Designing an antibody Fv against an enterococcal plasmid replication protein

The target was a plasmid replication protein from Enterococcus, or possibly one domain of it. The site was a largely helical surface with an adjoining loop, where a hydrophobic patch lay among charged side chains. All structures and binding effects described here were calculated, and experiments would be needed to confirm them.

Target sequence: MTTDRQPKEMLTVKELAEFFGISRQAMRKHVDNLEPTYLAKNSQGYKTVLWSGVVHLADKLGRPELLEAFEIPDTASYDSIETKLFAQLQQKDAQIEQLQSLLAQQQKLLDQQQQLTLQANKQILLLTPQERLSDDLNK

Starting Fv: VH: EVQLQESGPSLVKPSQTLSLTCSVTGDSRRYQRWNWIRKFPGNKLEYMGYILDNIVIEYNPSLKSRISITRDTSKNQYYLQLNSVTTEDTATYYCARMNRFTDDNYWGQGTTLTVSS VL: DVLMTQTPLSLPVSLGDQASISCRSSQSVLGAYGENQLEWYLQKPGQSPKLLIYKNSERASGVPDRFSGSGSGTDFTLKISRVEAEDLGVYYCFQRLHDPFTFGAGTKLELK

Folding the sequences together gives this model.
């Protein structure tokens, strides 16, 4: 096969360790030192490293030859990765806003429940023995 | 044979932006680090930053607020911009391709920039 | 930043002398695969820097065997067994493990 390999959008720490031939613990240390621009999460929520991060690591670890079989992503492909990152951030921001809204709604419902409880307690006090006792003494 | 050549102005006024071009000819390998280095009067060398084929860009923190390195793969050129220059930016500027772990090491001839009124 | 200290800064020699240049780093430059990320460059008058030694001990292609690098960790030495006229110029050590990469101040090898 004469065609070059296509780069993966992102790799997990396990995949990176296998690719670079080092332990997962050693690779996790390197990944933990990466700037956030190189990081993402896959659909299962696992921490991953974008292809730009793989390229950065290969350079830093002295293994650029590992990438020689891979195509250079074109600008449109690289822009697509940035667009996916921004979409992930927007999704997380929307989730945070939704959670904050739900918390505000729960607080409002708790306030309404407290008001109903206060009204119920007022009804109980209106039927207190003190009112019946007062009638008995008036006698 | 890989050859690099810097081009750009030899004189720039303070506060202006320096723009340099590195033109690359010859066989070109993928995933290579394309570097800018400068030499000050008095022979001090400073590593300015690099670009890895439009994928990774890293700058010396001392220059990070002012520097931009870009690449045009279709023209096989990469570029240095340095904003808000002062006389302290007077230097000979080199572009270079380097590999950390092999002897793959090519430098341009250098271009001398003077920053003066 | 990792400080690279070269000594001497000026080294006058006669042709045929042995020359020795020291480079000390403020931090270890030993890389993840056990290699020293230390390079030596020579810049001759009117020329760009040229790689002589990489990984502290490996001569670049075309570099005569009279050049050798030794040391490890933080202390490194470049030796020239018999200085020739073509060896004159400024020698730099360069570390490429810690960002930002840094050069030594240079050692000028010149005739007495």
């Amino acid at each position: 096969m004469t065609t070059d390999r296509q780069p993966k959008e992102m790799l997990t720490v396990k995949e990176l360790a296998e690719f670079f031939g080092i332990s997962r613990q050693a690779m996790r240390k390197h990944v933990d030192n990466l700037e956030p621009t190189y990081l993402a999460k896959n659909s299962q929520g696992y921490k991953t490293v974008l292809w730009s991060g793989v390229v950065h690591l290969a350079d830093k670890l002295g293994r650029p030859e590992l990438l020689e079989a891979f195509e250079i992503p074109d600008t449109a492909s690289y822009d697509s990765i940035e667009t996916k990152l921004f979409a992930q951030l927007q999704q997380k921001d929307a989730q945070i806003e939704q959670l904050q809204s739900l918390l505000a709604q729960q607080q409002k419902l708790l306030d309404q429940q407290q008001q109903l409880t206060l009204q119920a307690n007022k009804q109980i006090l209106l039927l207190t023995p003190q009112e019946r006792l007062s009638d008995d003494l008036n006698k | 044979e890989v050859q690099l050549q810097e081009s750009g102005p030899s004189l720039v006024k303070p506060s202006q932006t320096l723009s340099l071009t590195c033109s690359v000819t010859g066989d070109s390998r993928r995933y290579q680090r394309w570097n800018w280095i400068r030499k000050f009067p008095g022979n001090k060398l400073e590593y300015m930053g690099y670009i890895l084929d439009n994928i990774v860009i890293e700058y010396n923190p001392s220059l990070k607020s002012r520097i931009s390195i870009t690449r045009d793969t279709s023209k096989n050129q990469y570029y240095l911009q340095l904003n808000s220059v002062t006389t302290e930016d007077t230097a000979t500027y080199y572009c270079a391709r380097m590999n950390r772990f092999t002897d793959d090491n090519y430098w341009g001839q250098g271009t001398t920039l003077t920053v003066s009124s | 930043d990792v400080l690279m200290t070269q000594t001497p800064l000026s080294l006058p020699v006669s042709l045929g002398d042995q020359a020795s240049i020291s480079c000390r780093s403020s931090q270890s430059v030993l890389g993840a695969y056990g290699e020293n990320q230390l390079e030596w460059y020579l810049q001759k008058p009117g020329q760009s820097p040229k790689l002589l030694i990489y990984k502290n001990s490996e001569r670049a292609s075309g570099v005569p065997d009279r050049f050798s690098g030794s040391g490890s960790g933080t202390d490194f030495t470049l030796k020239i067994s018999r200085v020739e006229a073509e060896d004159l110029g400024v020698y730099y050590c360069f570390q490429r493990l810690h960002d930002p990469f840094t050069f030594g101040a240079g050692t000028k090898l010149e005739l007495k």

Residues are numbered sequentially along each chain rather than by an antibody convention. Antibody residues carry the prefix VH or VL, and all others belong to the target. At the start, the first and second VH binding loops covered the patch around Val55, Leu67, Phe70 and Ile72, while the third VH loop and the first VL loop lay near Lys60 to Arg63. Each step was made from, and compared with, the best design so far.

The first step was VH Arg100Tyr, in CDR-H3. The arginine had hydrogen-bonded to the backbone of Asp59 and Lys60 and rested against Lys60. The variant came out ahead in the prediction and was kept. The tyrosine packed against Gly62, while VH Ile55 lost touch with Pro73. Removing a positive charge from beside Lys60 may have outweighed the lost hydrogen bonds.

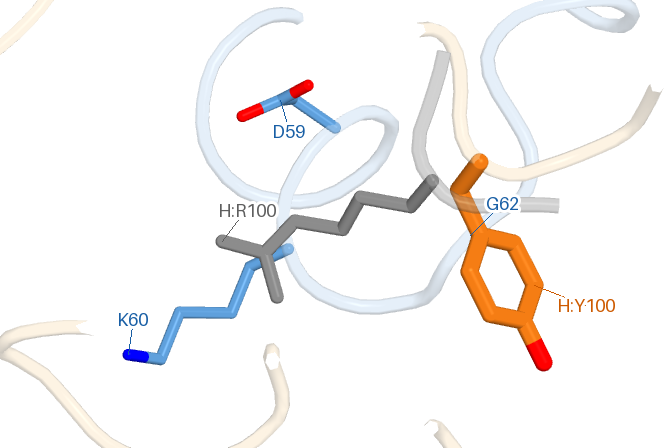
VH Arg100Tyr near Asp59, Lys60 and Gly62, with the old side chain gray, the new one orange and target residues blue. Only one of the repeated predictions is pictured each time, with dashes for its possible hydrogen bonds; the text counts only contacts that most of the models share.

Step 2, VH Arg30Trp, replaced a CDR-H1 arginine that formed a salt bridge with Asp4, packed against Ile72 and hydrogen-bonded to the backbone of Glu68 and Phe70. This design fell behind in the prediction and was dropped. It had no reliable pose. Tryptophan is uncharged and has just one side-chain donor, so it probably could not take over the arginine's polar network.

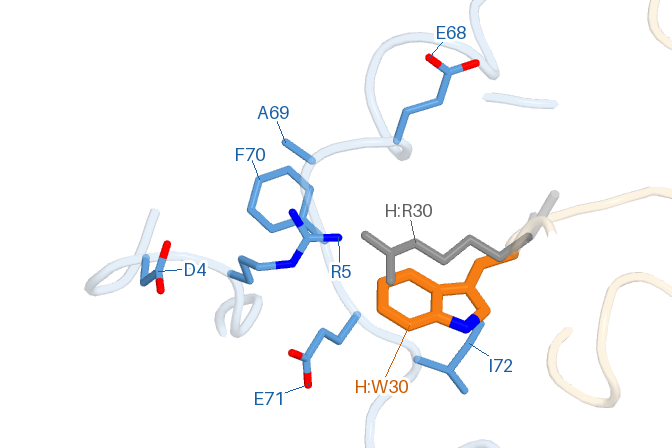
VH Arg30Trp with Asp4, Glu68, Phe70 and Ile72.

Step 3 introduced VH Tyr31Asn. This CDR-H1 tyrosine lay against Val55, Leu67, Phe70, Glu71 and Ile72, with hydrogen bonds to Trp51 and the Glu71 backbone. The prediction put the variant far behind, with no dependable placement on the target. A short polar side chain presumably left the hydrophobic patch uncovered.

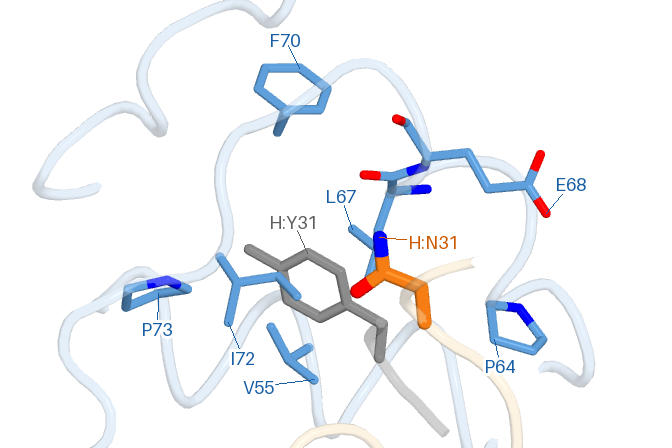
VH Tyr31Asn among Val55, Leu67, Phe70 and Ile72.

In step 4, VH Tyr31Ile put an aliphatic side chain in place of the same ring and its hydroxyl. It too came out far behind in the prediction, and its pose was uncertain. Hydrophobicity alone was evidently insufficient, since isoleucine has neither the reach of tyrosine nor its side-chain hydrogen bonding.

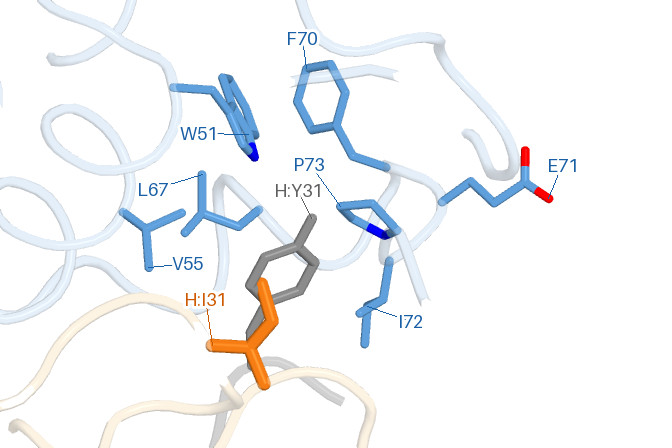
VH Tyr31Ile with Trp51, Val55, Leu67 and Phe70.

VH Arg33Asp, in step 5, reversed the charge of a CDR-H1 residue that formed a salt bridge with Asp59. The result trailed by a wide margin in the prediction, and no trustworthy pose emerged. In the earlier arrangement, the mutation would have turned an attraction into repulsion between carboxylates.

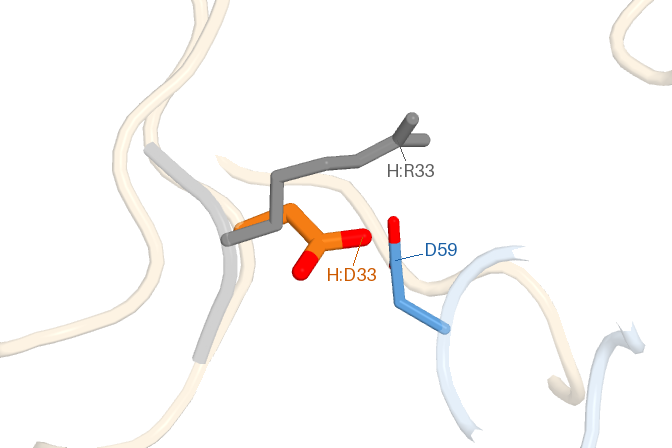
VH Arg33Asp beside Asp59, with the variant laid onto the earlier pose.

Step 6 tested VH Tyr31Asp, again replacing the ring that spanned the patch and bonded to Trp51. This variant finished far behind in the prediction and could not be placed with confidence. Besides losing the ring, it would have brought a charge into nonpolar surroundings, where shedding water is costly.

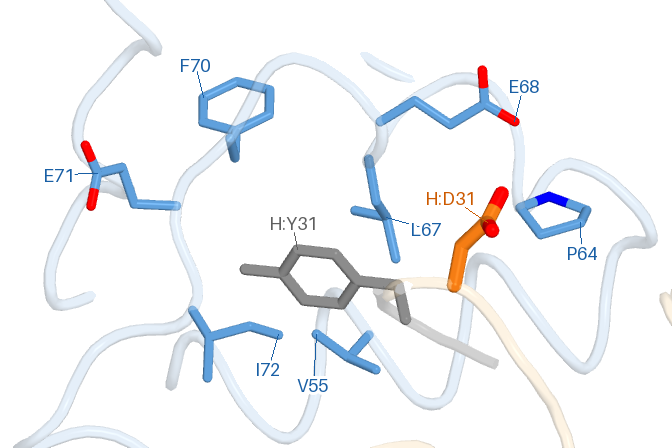
VH Tyr31Asp near Val55, Leu67 and Phe70, superimposed on the earlier pose.

Step 7 combined VH Arg30Asp + VH Asn54Gly + VH Phe101Trp. The arginine held Asp4 and the backbone of Glu68 and Phe70, the asparagine had no consistent target contact, and the phenylalanine only grazed Gly62. The combination landed far behind in the prediction, without a reliable pose. An aspartate facing Asp4 was a plausible liability, but the individual effects could not be separated.

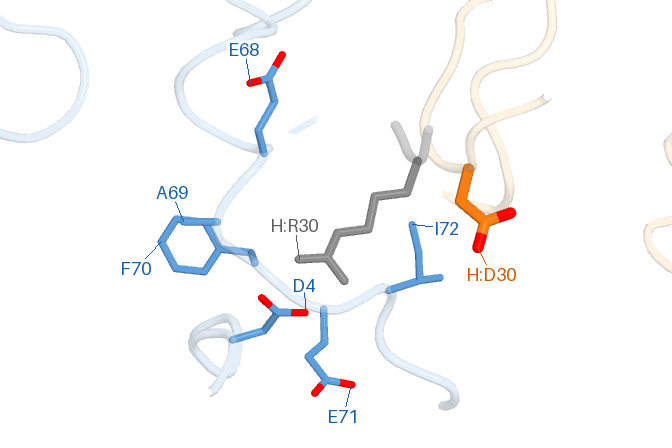
VH Arg30Asp with Asp4, Glu68 and Phe70, superimposed on the earlier pose.

Step 8 was VH Tyr31Ser + VL Tyr33Trp + VL Gln37Phe. VH Tyr31 covered the hydrophobic patch, VL Tyr33 packed against Phe20, Ile22 and Arg63 with hydrogen bonds to Arg63 and the Phe20 backbone, and VL Gln37 brushed Lys60 and Leu61. The prediction placed this design far behind and left its pose unresolved. Given the earlier results, losing VH Tyr31 could have been enough, so little was learned about the VL mutations.

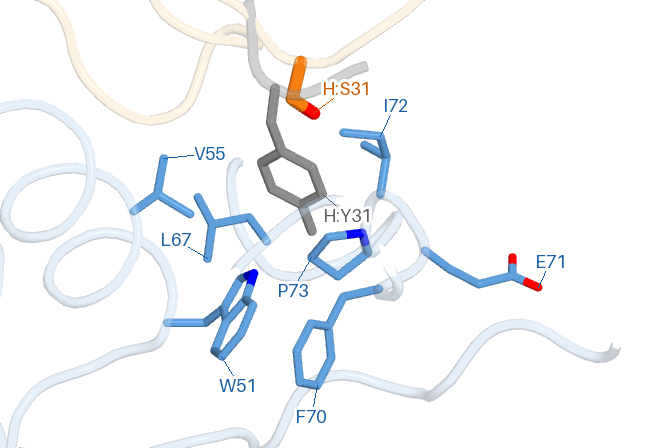
VH Tyr31Ser with Trp51, Val55, Leu67 and Phe70, laid onto the earlier pose.

In step 9, VH Arg29Ile replaced a CDR-H1 arginine paired with Glu68. The variant came out far behind in the prediction, with no convincing pose. Losing the salt bridge may have contributed, although a branched hydrophobic residue might also have disturbed the loop carrying VH Arg30 and VH Tyr31.

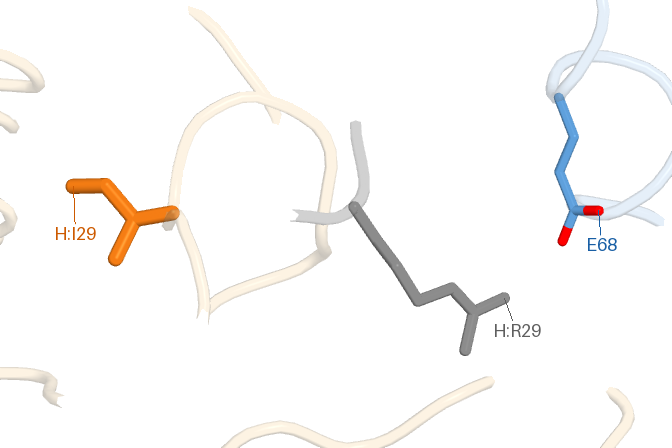
VH Arg29Ile near Glu68, laid onto the earlier pose.

Step 10, VH Leu52Ile, altered a CDR-H2 residue packed against Val55 and Asp59. It moved ahead in the prediction and became the best design so far. Isoleucine touched the same residues. Elsewhere, VL Arg96 gained a salt bridge to Asp59 and a hydrogen bond to its backbone, while VL Tyr33 lost its hydrogen bond to Arg63. Branching closer to the backbone may have adjusted how the Fv sat around Asp59, though the local contacts did not explain the gain.

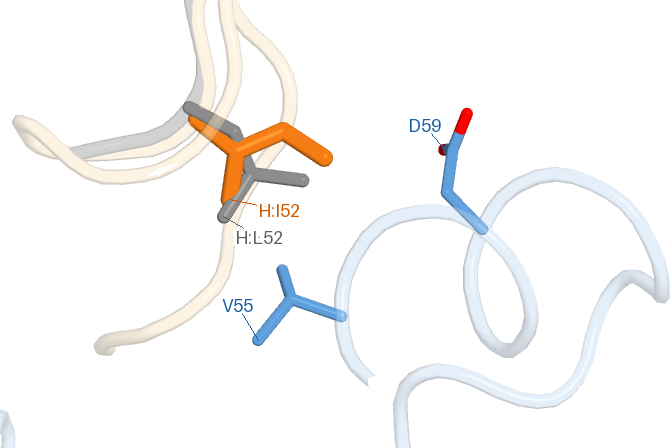
VH Leu52Ile against Val55 and Asp59.

Step 11 brought together VH Asp53Gln + VL Ala32Leu + VL Tyr33Lys. The aspartate packed against Ile72, the alanine skimmed His30 and Leu61, and the tyrosine touched Phe20, Ile22, Leu61 and Arg63. The combination came out ahead in the prediction, and all three mutations were carried forward. In a shifted pose, the glutamine still met Ile72, the leucine lightly touched Lys29, His30 and Asn33, and the lysine hydrogen-bonded to the Leu61 backbone. VH Arg30 drew closer to Glu68, and VH Tyr100 packed against Asp59. Lost were the VH Arg29 salt bridge, the contact of VH Ile55 with Ile72 and the VL Arg96 bond to the Asp59 backbone. A neutral residue may have suited the hydrophobic Ile72 better, but no single mutation could be credited.

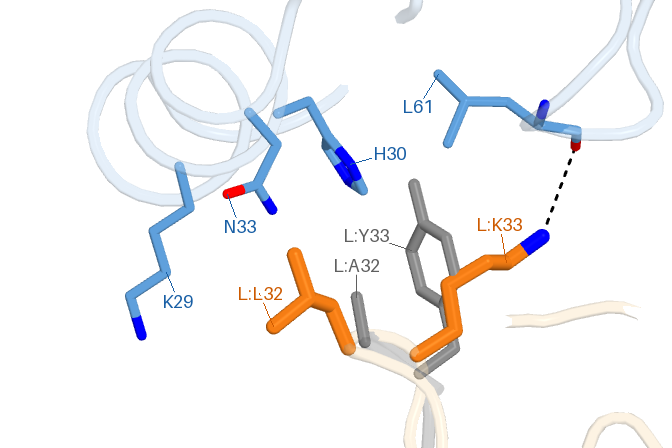
VL Tyr33Lys + VL Ala32Leu with Lys29, His30, Asn33 and Leu61, with the old binder laid onto the new pose.

Step 12 tried VH Tyr31Ile in this new background, where the tyrosine still covered the patch and bonded to Trp51 and the Glu71 backbone. Once more the prediction left it far behind, with an uncertain pose. The shift had apparently not relaxed the need for the tyrosine.

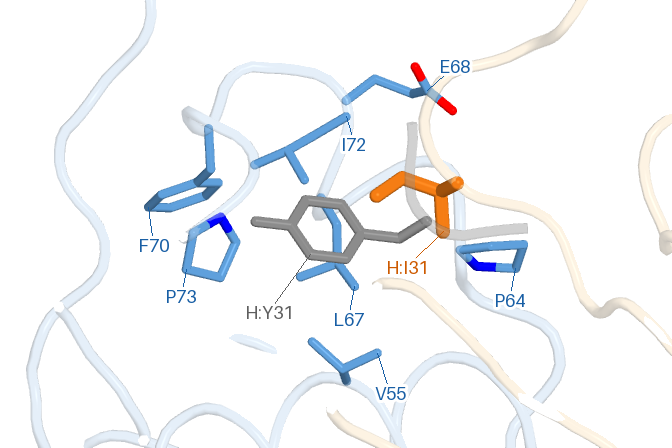
VH Tyr31Ile among Val55, Leu67, Phe70 and Ile72.

Step 13, VH Arg33Ser, replaced an arginine that packed and paired with Asp59 but also lay close to the like-charged Lys60. The variant dropped far behind in the prediction. Serine hydrogen-bonded to Asp59 and the pose moved, bringing VH Glu58 against Tyr38 and His56 and VH Tyr100 against Gly62. VH Arg30 no longer packed on Glu68, nor VH Tyr100 on Asp59. Together with step 5, this suggested that the salt bridge was worth more than relief from Lys60, and that a neutral hydrogen bond was a poor substitute.

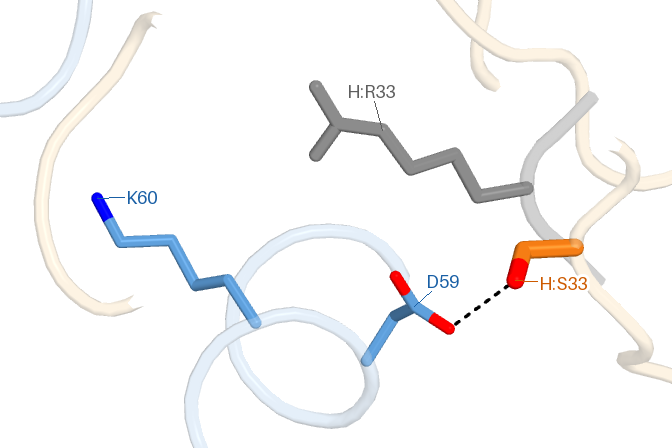
VH Arg33Ser beside Asp59 and Lys60.

Step 14 was VH Arg29Gln + VH Tyr31Trp + VH Arg33Asn. VH Arg29 now only brushed Pro64, Glu65 and Glu68, whereas VH Tyr31 still filled the patch and VH Arg33 held Asp59. The design came out far behind in the prediction and had no dependable pose. Two sensitive positions had changed at once, so the result did not show whether tryptophan alone could replace the tyrosine.

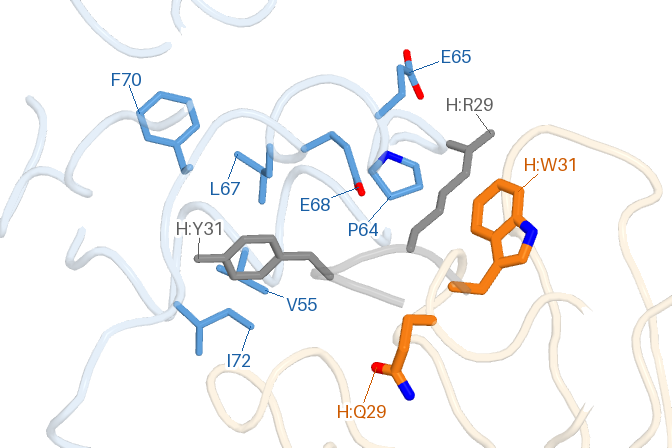
VH Tyr31Trp + VH Arg29Gln near Val55, Leu67, Glu68 and Phe70, laid onto the earlier pose.

In step 15, VH Ile52Leu restored the original residue against Val55 and Asp59. The prediction put it far behind, and the pose became unreliable. This agreed in direction with step 10, but the effect was larger, perhaps because the shifted interface depended more on the shape of isoleucine.

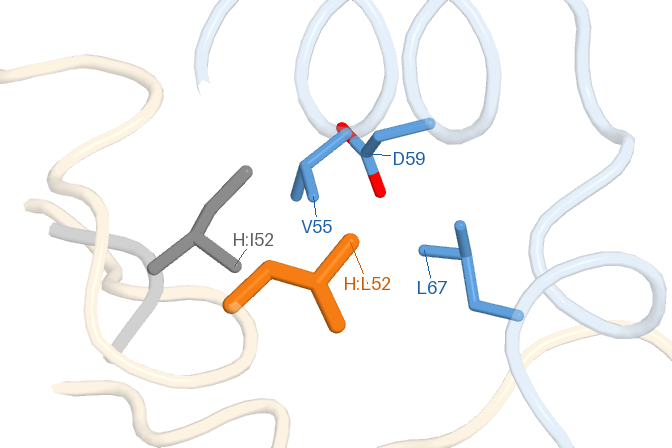
VH Ile52Leu with Val55, Asp59 and Leu67.

Step 16 combined VH Ile52Leu + VH Ile55Gly + VL Leu97Glu. VH Ile52 touched Val55 and Asp59, VH Ile55 packed against Ser52, Val55 and Pro73, and VL Leu97 had no persistent contact. This variant also ended far behind in the prediction, without a credible pose. The leucine substitution alone could account for that, although glycine would have removed further packing.

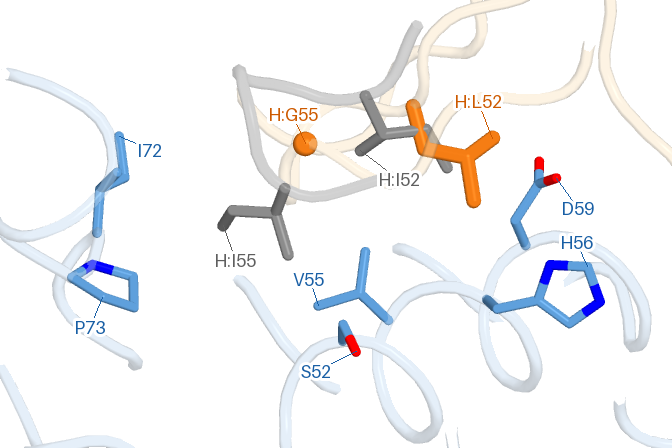
VH Ile55Gly + VH Ile52Leu with Ser52, Val55, Asp59 and Pro73, laid onto the earlier pose.

The best design overall was that of step 11, carrying VH Leu52Ile + VH Asp53Gln + VH Arg100Tyr + VL Ala32Leu + VL Tyr33Lys. It came out far ahead of the start in the prediction, with a confidently modelled interface.

Final Fv: VH: EVQLQESGPSLVKPSQTLSLTCSVTGDSRRYQRWNWIRKFPGNKLEYMGYIIQNIVIEYNPSLKSRISITRDTSKNQYYLQLNSVTTEDTATYYCARMNYFTDDNYWGQGTTLTVSS VL: DVLMTQTPLSLPVSLGDQASISCRSSQSVLGLKGENQLEWYLQKPGQSPKLLIYKNSERASGVPDRFSGSGSGTDFTLKISRVEAEDLGVYYCFQRLHDPFTFGAGTKLELK

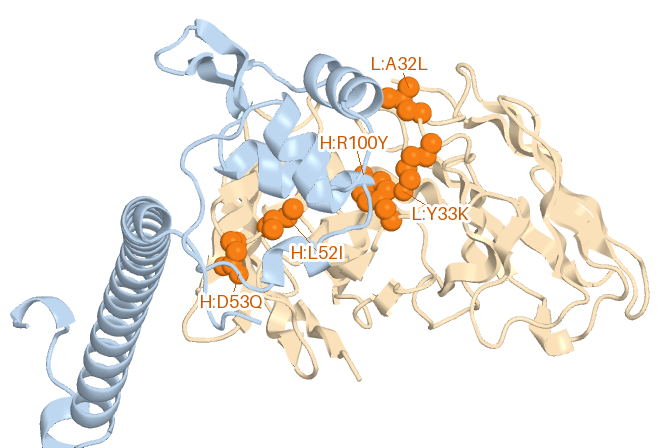
The final complex, with the target pale blue, the binder pale orange and side chains that differ from the start as orange spheres.

The predictions favored an interface anchored by CDR-H1: tyrosine at VH 31 to cover the hydrophobic patch and bond to Trp51, arginine at VH 33 to pair with Asp59, and arginine at VH 30 to reach Asp4 and the backbone of Glu68 and Phe70. They preferred isoleucine to leucine at VH 52, against Val55, and tyrosine to arginine at VH 100, beside Lys60. VH Gln53, VL Leu32 and VL Lys33 were supported only as a set. Packing by VH Ile55 and VH Val56 and a salt bridge from VL Asp99 to Lys60 also featured in the final model, but were not tested individually. The changes to avoid were smaller or aliphatic residues at VH 31, loss of the positive charge at VH 30 or VH 33, and, at least in the earlier pose, isoleucine at VH 29.